The target is a helix-turn-helix domain-containing protein from Azospirillaceae, and the binder is an antibody Fv. The effects on binding described here, like the structures, are computed by a model and have not been measured. Residues are numbered sequentially along each chain, without an antibody numbering scheme.

Target sequence: MGWHPADIRAAVEKRGSTLKAVAVAAEVHEDACRFALRHRHVGGERALSEFLNIALWELWPDRWSRHGARLDHRTKELRERRNPMGNAAELSCQKNKAA

Starting antibody: VH: EVQLQESGPSLVKPSQTLSLTCSVTGDSITIGNGSWIRKFPGNKLEYMGYIFGGALTNYHPSLKSRISITRDTSKNQHYLQLSSVTTEDTATYYCANRQLGYWGEGTLVTVSA VL: DIVLTQSPATLSVTPGDSVSLSCRASQSVGSFLHWYQQKSHESPRLLIKYVSTLLSGIPSRFSGSGSGTDFTLSINSVETEDFGMYFCQQSGSLPYTFGGGTKLEIK

This is the structural model for those sequences.
Amino acid sequence: MGWHPADIRAAVEKRGSTLKAVAVAAEVHEDACRFALRHRHVGGERALSEFLNIALWELWPDRWSRHGARLDHRTKELRERRNPMGNAAELSCQKNKAA
Amino acid sequence: EVQLQESGPSLVKPSQTLSLTCSVTGDSITIGNGSWIRKFPGNKLEYMGYIFGGALTNYHPSLKSRISITRDTSKNQHYLQLSSVTTEDTATYYCANRQLGYWGEGTLVTVSA
Amino acid sequence: DIVLTQSPATLSVTPGDSVSLSCRASQSVGSFLHWYQQKSHESPRLLIKYVSTLLSGIPSRFSGSGSGTDFTLSINSVETEDFGMYFCQQSGSLPYTFGGGTKLEIK
Repeated sequence: MGWHPADIRAAVEKRGSTLKAVAVAAEVHEDACRFALRHRHVGGERALSEFLNIALWELWPDRWSRHGARLDHRTKELRERRNPMGNAAELSCQKNKAA
Repeated sequence: EVQLQESGPSLVKPSQTLSLTCSVTGDSITIGNGSWIRKFPGNKLEYMGYIFGGALTNYHPSLKSRISITRDTSKNQHYLQLSSVTTEDTATYYCANRQLGYWGEGTLVTVSA
Repeated sequence: DIVLTQSPATLSVTPGDSVSLSCRASQSVGSFLHWYQQKSHESPRLLIKYVSTLLSGIPSRFSGSGSGTDFTLSINSVETEDFGMYFCQQSGSLPYTFGGGTKLEIK
């Protein structure tokens, strides 16, 4: 279970900073950390993880493995796009397994 | 292979500023944080603070008035300065990176008149 | 500051024994509890992050458990290379703090 965006914002604020300041200090786009709260963004994710001193997989277990490898949600998304009727037929079984 | 090495004087007089350098090889310090930890006689460890990026720092409250952690990405180095030292600052000083996953060898600093 | 109390202060064992080292926090640190080993004349070595996650290269005889305020490092069948100091460290609240350590020594 990953961190809720509100909890990440609070953790940054409790350390006396802002999402923008963290992004700028990490030399990534100033919106990268804010964007990373709800969307995949490697640069923003790494900046927040290092600033907060919290592992990437603790913050975003759906984006990072426990070994620090990036999890490719595009592969999962592409599989679901390629089999839309199978998803309907497999909802009782495959979705429990995948979800 | 990531390696960290502390360097600086081993003897500092009271009231002076302790200055240490952490040299990092095998990893870039650009995005990560650089931490300083010290071990007092009697095996007590204290997390002194860290720097993130060029300017974002977080220091132990008891040291906040005396500590400065900085970095130079062109040299891939972190720096510790601790001002107004006393004999109570005698300790082995370590630098560490990647959320304390990599540690330097440590350097003993003695504060003595 | 969160105080981490490690017990026992010294644990004397024979190689092959299985042991458990305790770390107790003065208030909850959630899962933000980490374990380090420090052998004589060496720097600390991170063994376990977040209670139970073994770092790459750490022997599987090491394991961690616990939550909140009560944490345990276990070593199944101690080997001669395991003797030294063990520290817990919390990152749940600033400032980060370390326990006082447990010395694991040969009986």

The site spans helices and their adjoining loops. Target V22, A25 and F51 form a hydrophobic patch covered by heavy-chain F52 and L56, while target E50 makes a salt bridge with heavy-chain R98. The light chain meets target W3, R15 and the stretch around N53. Each variant is built on, and compared with, the current lead, initially the starting antibody.

## Heavy-chain N33D/G53S

Heavy-chain N33D/G53S is predicted to bind more weakly. In the lead, N33 hydrogen-bonds to the backbone of target E50, and G53 grazes target A25. The variant has no reliable pose, but a negative aspartate beside a glutamate is a plausible liability.

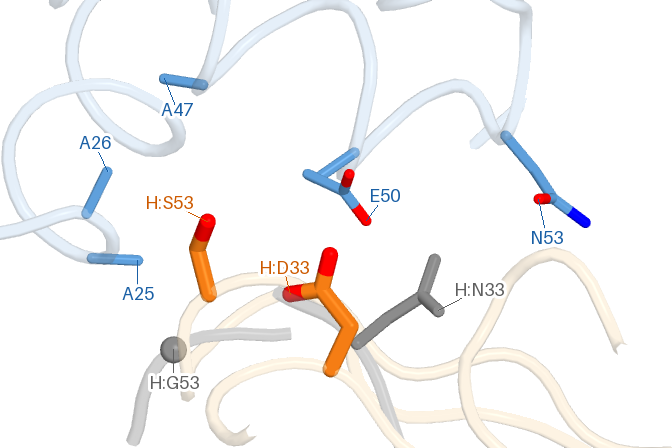
Heavy-chain N33D/G53S is overlaid on the lead's pose near target A25 and E50, with old side chains gray, new ones orange and target residues blue. These views use one predicted model apiece and draw its polar contacts as dashes; only those that persist from model to model count as bonds in the text.

## Heavy-chain G54S, light-chain S91N/L94V

Heavy-chain G54S with light-chain S91N/L94V is predicted to bind much more tightly. The pose shifts, and heavy-chain S54 forms a backbone-to-backbone hydrogen bond with target A25, which glycine only brushed. Light-chain N91 bonds through its backbone to target R15, where serine had no steady contact. Light-chain V94 retains leucine's packing against R15 and adds a backbone-to-backbone bond with target K14.

Elsewhere, heavy-chain L56 reaches target S17, light-chain Y50 bonds to the backbone of target N53, and heavy-chain N33 loses its bond. Because the mutated residues bond through their backbones, they may help by seating the loops better, though their contributions cannot be separated. This variant becomes the current lead.

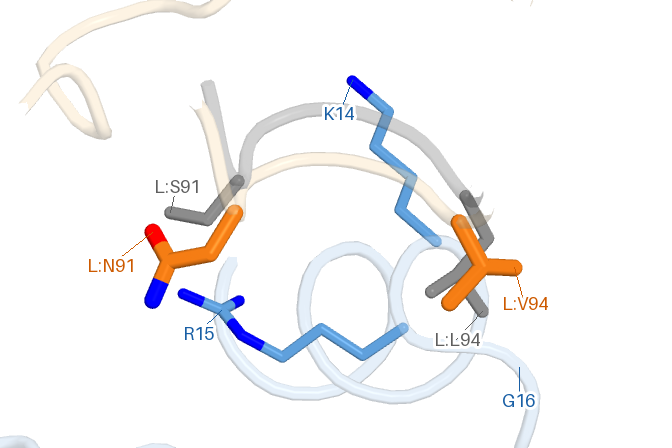
Light-chain S91N/L94V is shown beside target K14, R15 and G16, with the old binder laid onto the new pose.

## Heavy-chain G32Y/G53R

Predicted affinity is far lower for heavy-chain G32Y/G53R. The glycines lie just within reach of target E50 and A25, respectively. No dependable pose emerges, perhaps because these loop positions need glycine's small size or backbone freedom.

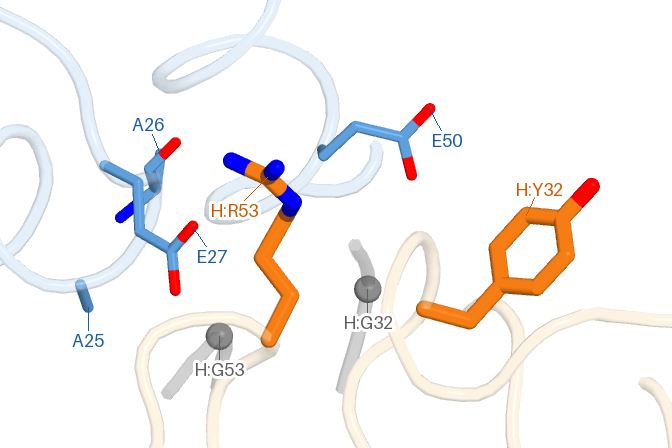
Heavy-chain G32Y/G53R is overlaid on the lead's pose near target A25, E27 and E50.

## Heavy-chain F52V/L56V, light-chain S93G

Heavy-chain F52V/L56V with light-chain S93G is predicted to impair binding severely. F52 packs against target V22, A25, E50 and F51, and L56 covers S17, A21, V22, A25 and F51, whereas light-chain S93 only skims target K14. The model cannot place the variant with confidence. Valine is hydrophobic but short, and probably leaves the patch underfilled.

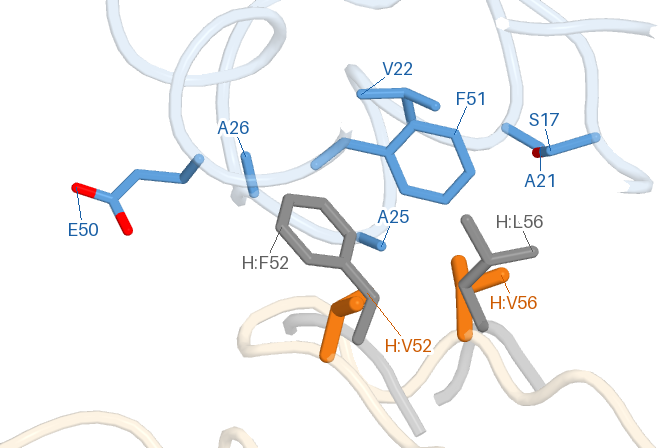
Heavy-chain F52V/L56V is overlaid on the lead's pose at target V22, A25 and F51.

## Heavy-chain I31T/F52V, light-chain G92P

With heavy-chain I31T/F52V and light-chain G92P, predicted binding is greatly reduced. The mutations remove the F52 ring and shrink I31, which rests against target E50. Proline also restricts the light-chain backbone where it passes target K14 and R15. The pose is uncertain, and any of these changes could be responsible.

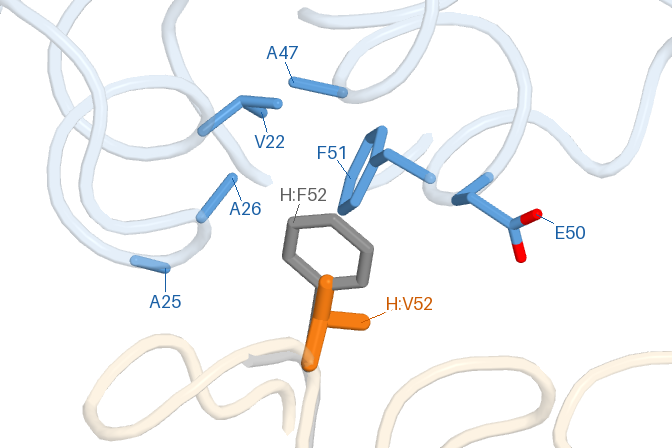
Heavy-chain F52V is overlaid on the lead's pose near target V22, A25, E50 and F51.

## Heavy-chain L56P, light-chain N91S

Heavy-chain L56P with light-chain N91S is predicted to bind far more weakly. Proline lacks leucine's reach across the hydrophobic patch, and the return to serine may undo the loop's backbone bond to target R15. Without a trustworthy pose, both explanations remain open.

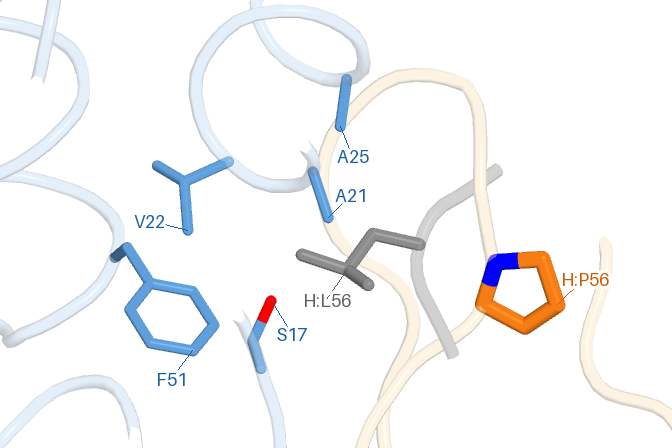
Heavy-chain L56P is overlaid on the lead's pose near target S17, A21, V22 and F51.

## Heavy-chain F52L/G53D, light-chain G92Y

Combining heavy-chain F52L/G53D with light-chain G92Y sharply lowers predicted affinity. The model finds no convincing arrangement. Leucine lacks the flat face that F52 offers target F51, and aspartate brings charge beside target A25. Tyrosine meanwhile adds bulk near target K14 and R15.

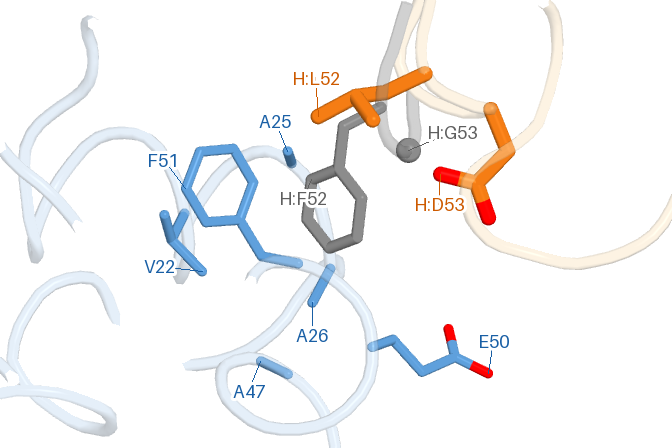
Heavy-chain F52L/G53D is shown near target V22, A25, E50 and F51.

## Heavy-chain G53D, light-chain F32Y/Y50F

Predicted binding is much reduced by heavy-chain G53D with light-chain F32Y/Y50F. Light-chain F32, which packs against target W3 and R15, gains a hydroxyl, while Y50 loses the one that can bond to the backbone of target N53. No reliable pose is available to judge these changes. Heavy-chain G53 is a recurring suspect, since serine, arginine and aspartate there all accompany losses.

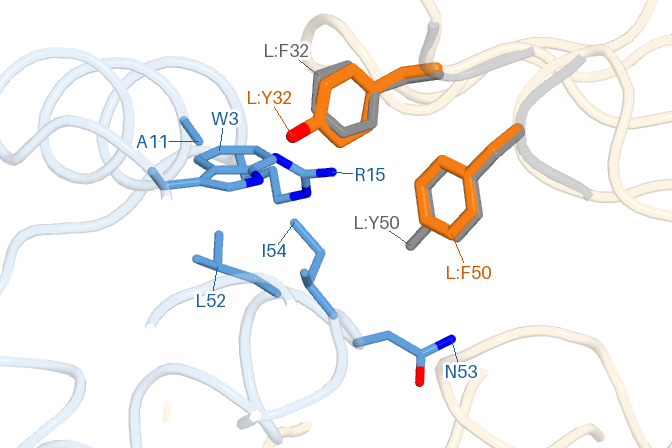
Light-chain F32Y/Y50F is overlaid on the lead's pose near target W3, R15 and N53.

## Light-chain S93Q/Y96Q

Light-chain S93Q/Y96Q is predicted to impair binding greatly. Y96 lies against target R15, but in the shifted pose Q96 only grazes target N53, and Q93 loses serine's faint contact with target K14. The bond from light-chain N91 to R15 also disappears. Aromatic rings pack well against arginine, so removing this one may loosen the whole loop's hold.

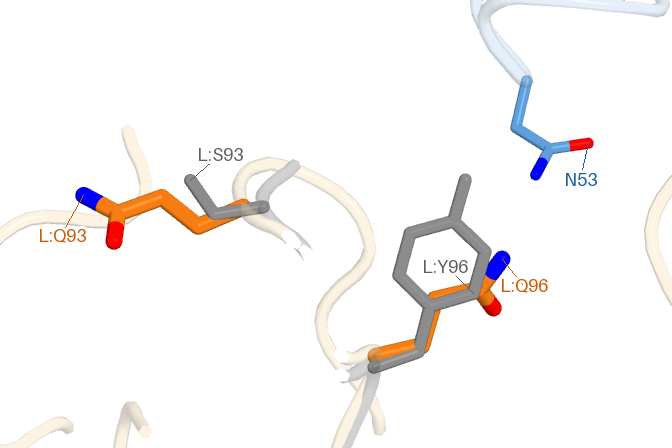
Light-chain S93Q/Y96Q is shown with target N53, the old binder laid onto the new pose.

## Heavy-chain G32H, light-chain G92W

For heavy-chain G32H with light-chain G92W, predicted affinity is much lower. Yet W92 packs against target K14 and bonds through its backbone to R15, both of which glycine merely brushed. Heavy-chain F52 also reaches target A47, and heavy-chain N58 bonds to the R15 backbone.

On the other side, H32 makes no steady contact, and heavy-chain Q99 loses the lead's bond to the backbone of target F51. These contacts do not explain so large a drop, and added contacts need not mean tighter predicted binding.

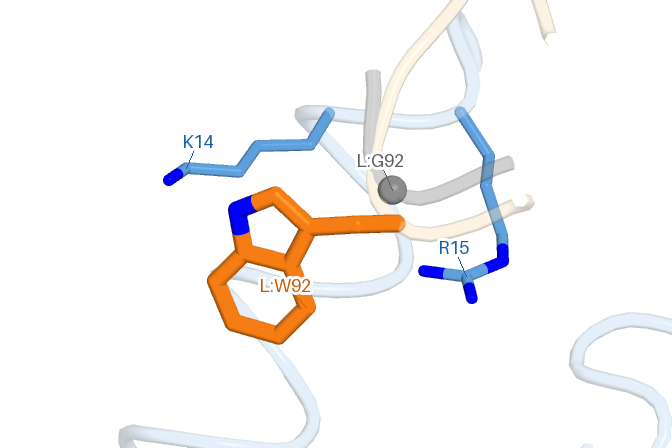
Light-chain G92W is shown beside target K14 and R15.

## Heavy-chain F52I/S54R/L56V

Heavy-chain F52I/S54R/L56V is predicted to bind much more weakly. Both residues covering the hydrophobic patch become smaller and beta-branched, while a long, charged arginine replaces the serine bonded to target A25. The variant cannot be placed reliably, though poorer packing is a likely contributor.

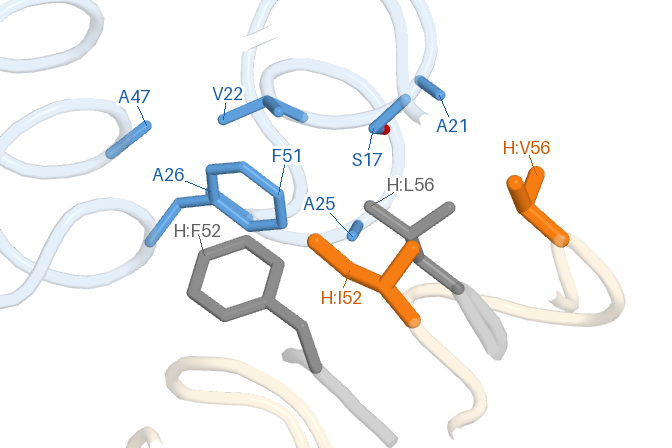
Heavy-chain F52I/L56V is shown against target A21, V22, A25 and F51.

## Heavy-chain G32H/Y50K

Heavy-chain G32H/Y50K brings a large fall in predicted affinity. In the lead, heavy-chain Y50 both bonds to the backbone of target R15 and packs against target F51, a double role that flexible, charged lysine is unlikely to fill. The pose is unresolved, however, and the loss of G32 near target E50 may also matter.

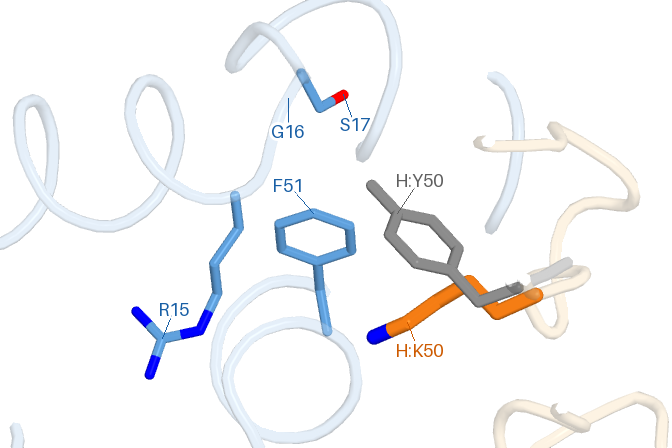
Heavy-chain Y50K is overlaid on the lead's pose near target R15, G16 and F51.

## Heavy-chain F52I/L56G, light-chain G92P

Predicted binding is severely reduced with heavy-chain F52I/L56G and light-chain G92P. The mutations strip much of the surface covering target V22, A25 and F51 and stiffen the loop near target R15. No credible pose results, as with the other variants that shrink both F52 and L56.

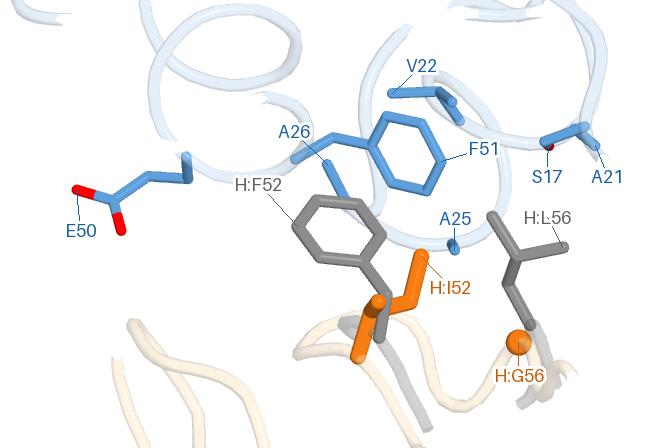
Heavy-chain F52I/L56G is overlaid on the lead's pose at target V22, A25 and F51.

## Heavy-chain Y50F, light-chain Y50N/V94N

Heavy-chain Y50F with light-chain Y50N/V94N is predicted to bind more weakly. Heavy-chain F50 still packs against target F51 but has no hydroxyl for the R15 backbone. Light-chain N50 gives up the bond to target N53 with nothing in return. N94 preserves valine's contacts with target K14 and R15, so the tyrosine mutations seem the likelier causes.

As the pose shifts, heavy-chain R98 gains packing and a hydrogen bond with target F51. However, heavy-chain Q99 loses its bond to F51, heavy-chain L56 leaves target S17, and light-chain Y96 leaves R15.

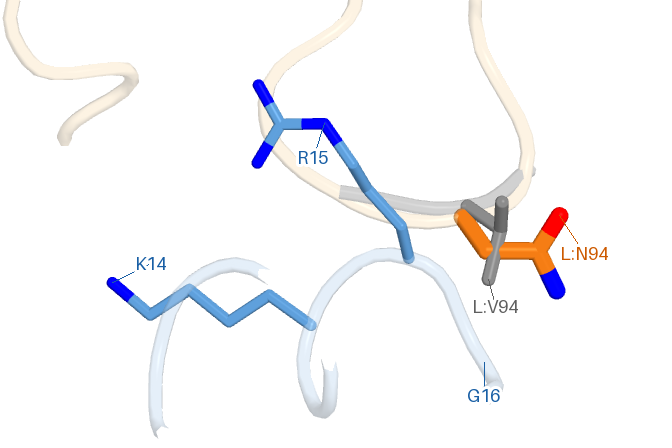
Light-chain V94N is shown beside target K14, R15 and G16, with the old binder laid onto the new pose.

## Heavy-chain F52M, light-chain G92D

Heavy-chain F52M with light-chain G92D is predicted to impair binding markedly. Methionine approaches phenylalanine in size but offers the patch no rigid ring. Aspartate might seem suited to nearby target K14 and R15, yet the model settles on no pose, and glycine's flexibility may matter more here than charge.

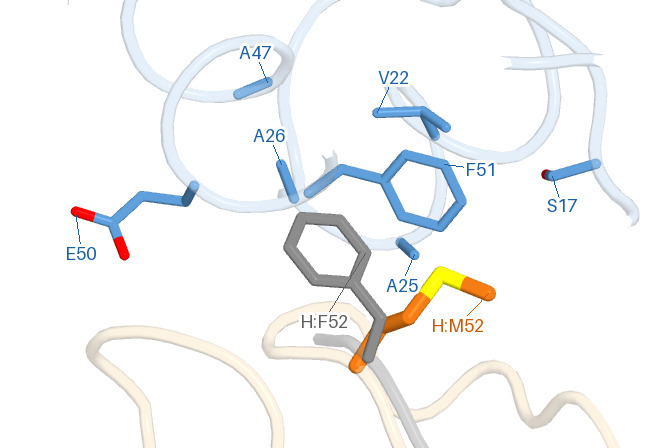
Heavy-chain F52M is overlaid on the lead's pose near target V22, A25 and F51.

## Heavy-chain N33Q, light-chain Y50L

Heavy-chain N33Q with light-chain Y50L is predicted to improve binding. N33 has no steady contact in the lead, whereas Q33, one methylene longer, packs against target F51 and hydrogen-bonds to its backbone. Light-chain L50 trades tyrosine's bond to target N53 for hydrophobic packing against target I54. Either change or both may account for the gain, and this variant becomes the current lead.

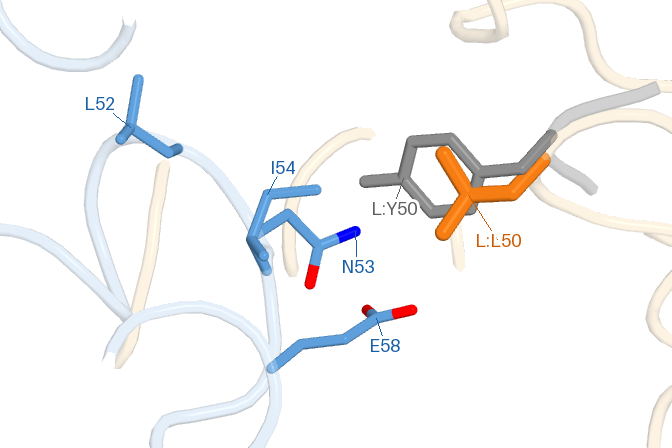
Light-chain Y50L is shown near target N53, I54 and E58.

## Heavy-chain T30N/F52Q

Predicted affinity is far lower for heavy-chain T30N/F52Q. N30, like threonine, hardly reaches target E50. In a shifted pose, Q52 bonds to target S17 and packs against A21, A25 and F51, but gives up V22 and E50.

Heavy-chain Y50 gains a bond to the target G16 backbone, and heavy-chain S54 meets target A21 and V24. In exchange, heavy-chain I31 leaves E50 and Q33 loses its hold on F51. The F52 ring probably keeps the heavy chain in register with the patch.

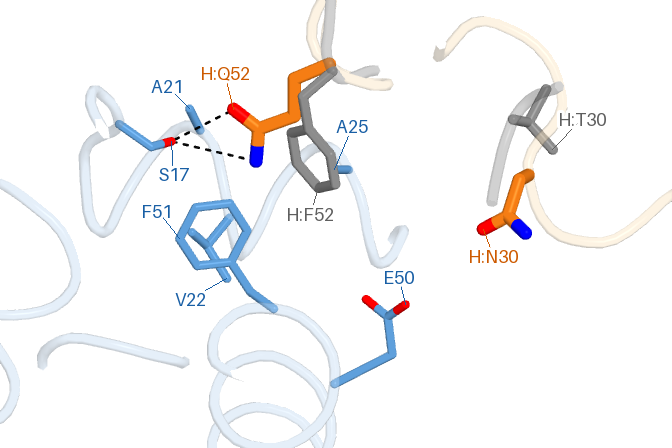
Heavy-chain T30N/F52Q is shown near target S17, V22, E50 and F51, with the old binder laid onto the new pose.

## What the target asks of a binder

The best design carries heavy-chain N33Q/G54S and light-chain Y50L/S91N/L94V. It has a confidently modelled interface and is predicted to bind much more tightly than the starting antibody.

Final antibody: VH: EVQLQESGPSLVKPSQTLSLTCSVTGDSITIGQGSWIRKFPGNKLEYMGYIFGSALTNYHPSLKSRISITRDTSKNQHYLQLSSVTTEDTATYYCANRQLGYWGEGTLVTVSA VL: DIVLTQSPATLSVTPGDSVSLSCRASQSVGSFLHWYQQKSHESPRLLIKLVSTLLSGIPSRFSGSGSGTDFTLSINSVETEDFGMYFCQQNGSVPYTFGGGTKLEIK

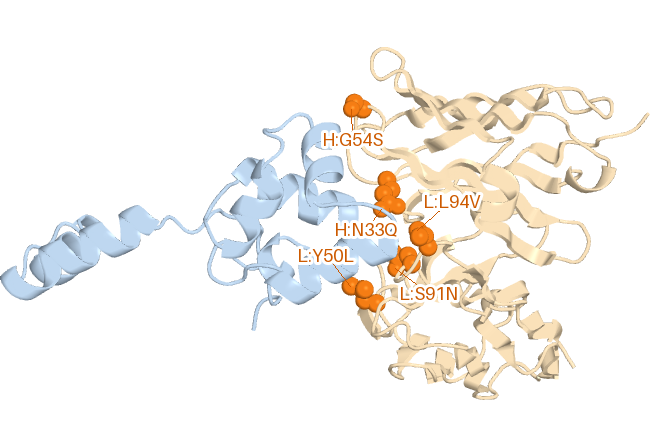
The final complex shows the target in pale blue and the binder in pale orange, with side chains that differ from the start as orange spheres.

The predictions favor full hydrophobic coverage of target V22, A25 and F51, supplied by phenylalanine at heavy-chain 52 and leucine at 56. Around this core, they favor side chains that both pack against F51 and bond to the target backbone, namely heavy-chain Q33 and Y50, along with heavy-chain S54 beside A25. On the light chain, they favor aromatic F32 and Y96 against target R15, N91 and V94 with their backbones bonded to R15 and K14, and nonpolar L50 against I54.

The predictions disfavor smaller or polar replacements at heavy-chain 52 and 56, and charge at heavy-chain 33 or 50. They also argue for keeping the glycines at heavy-chain 32 and 53 and light-chain 92, despite their slight contact with the target. Since no mutation is tested alone, these preferences are inferences from combinations, best supported where losses recur, as at heavy-chain F52.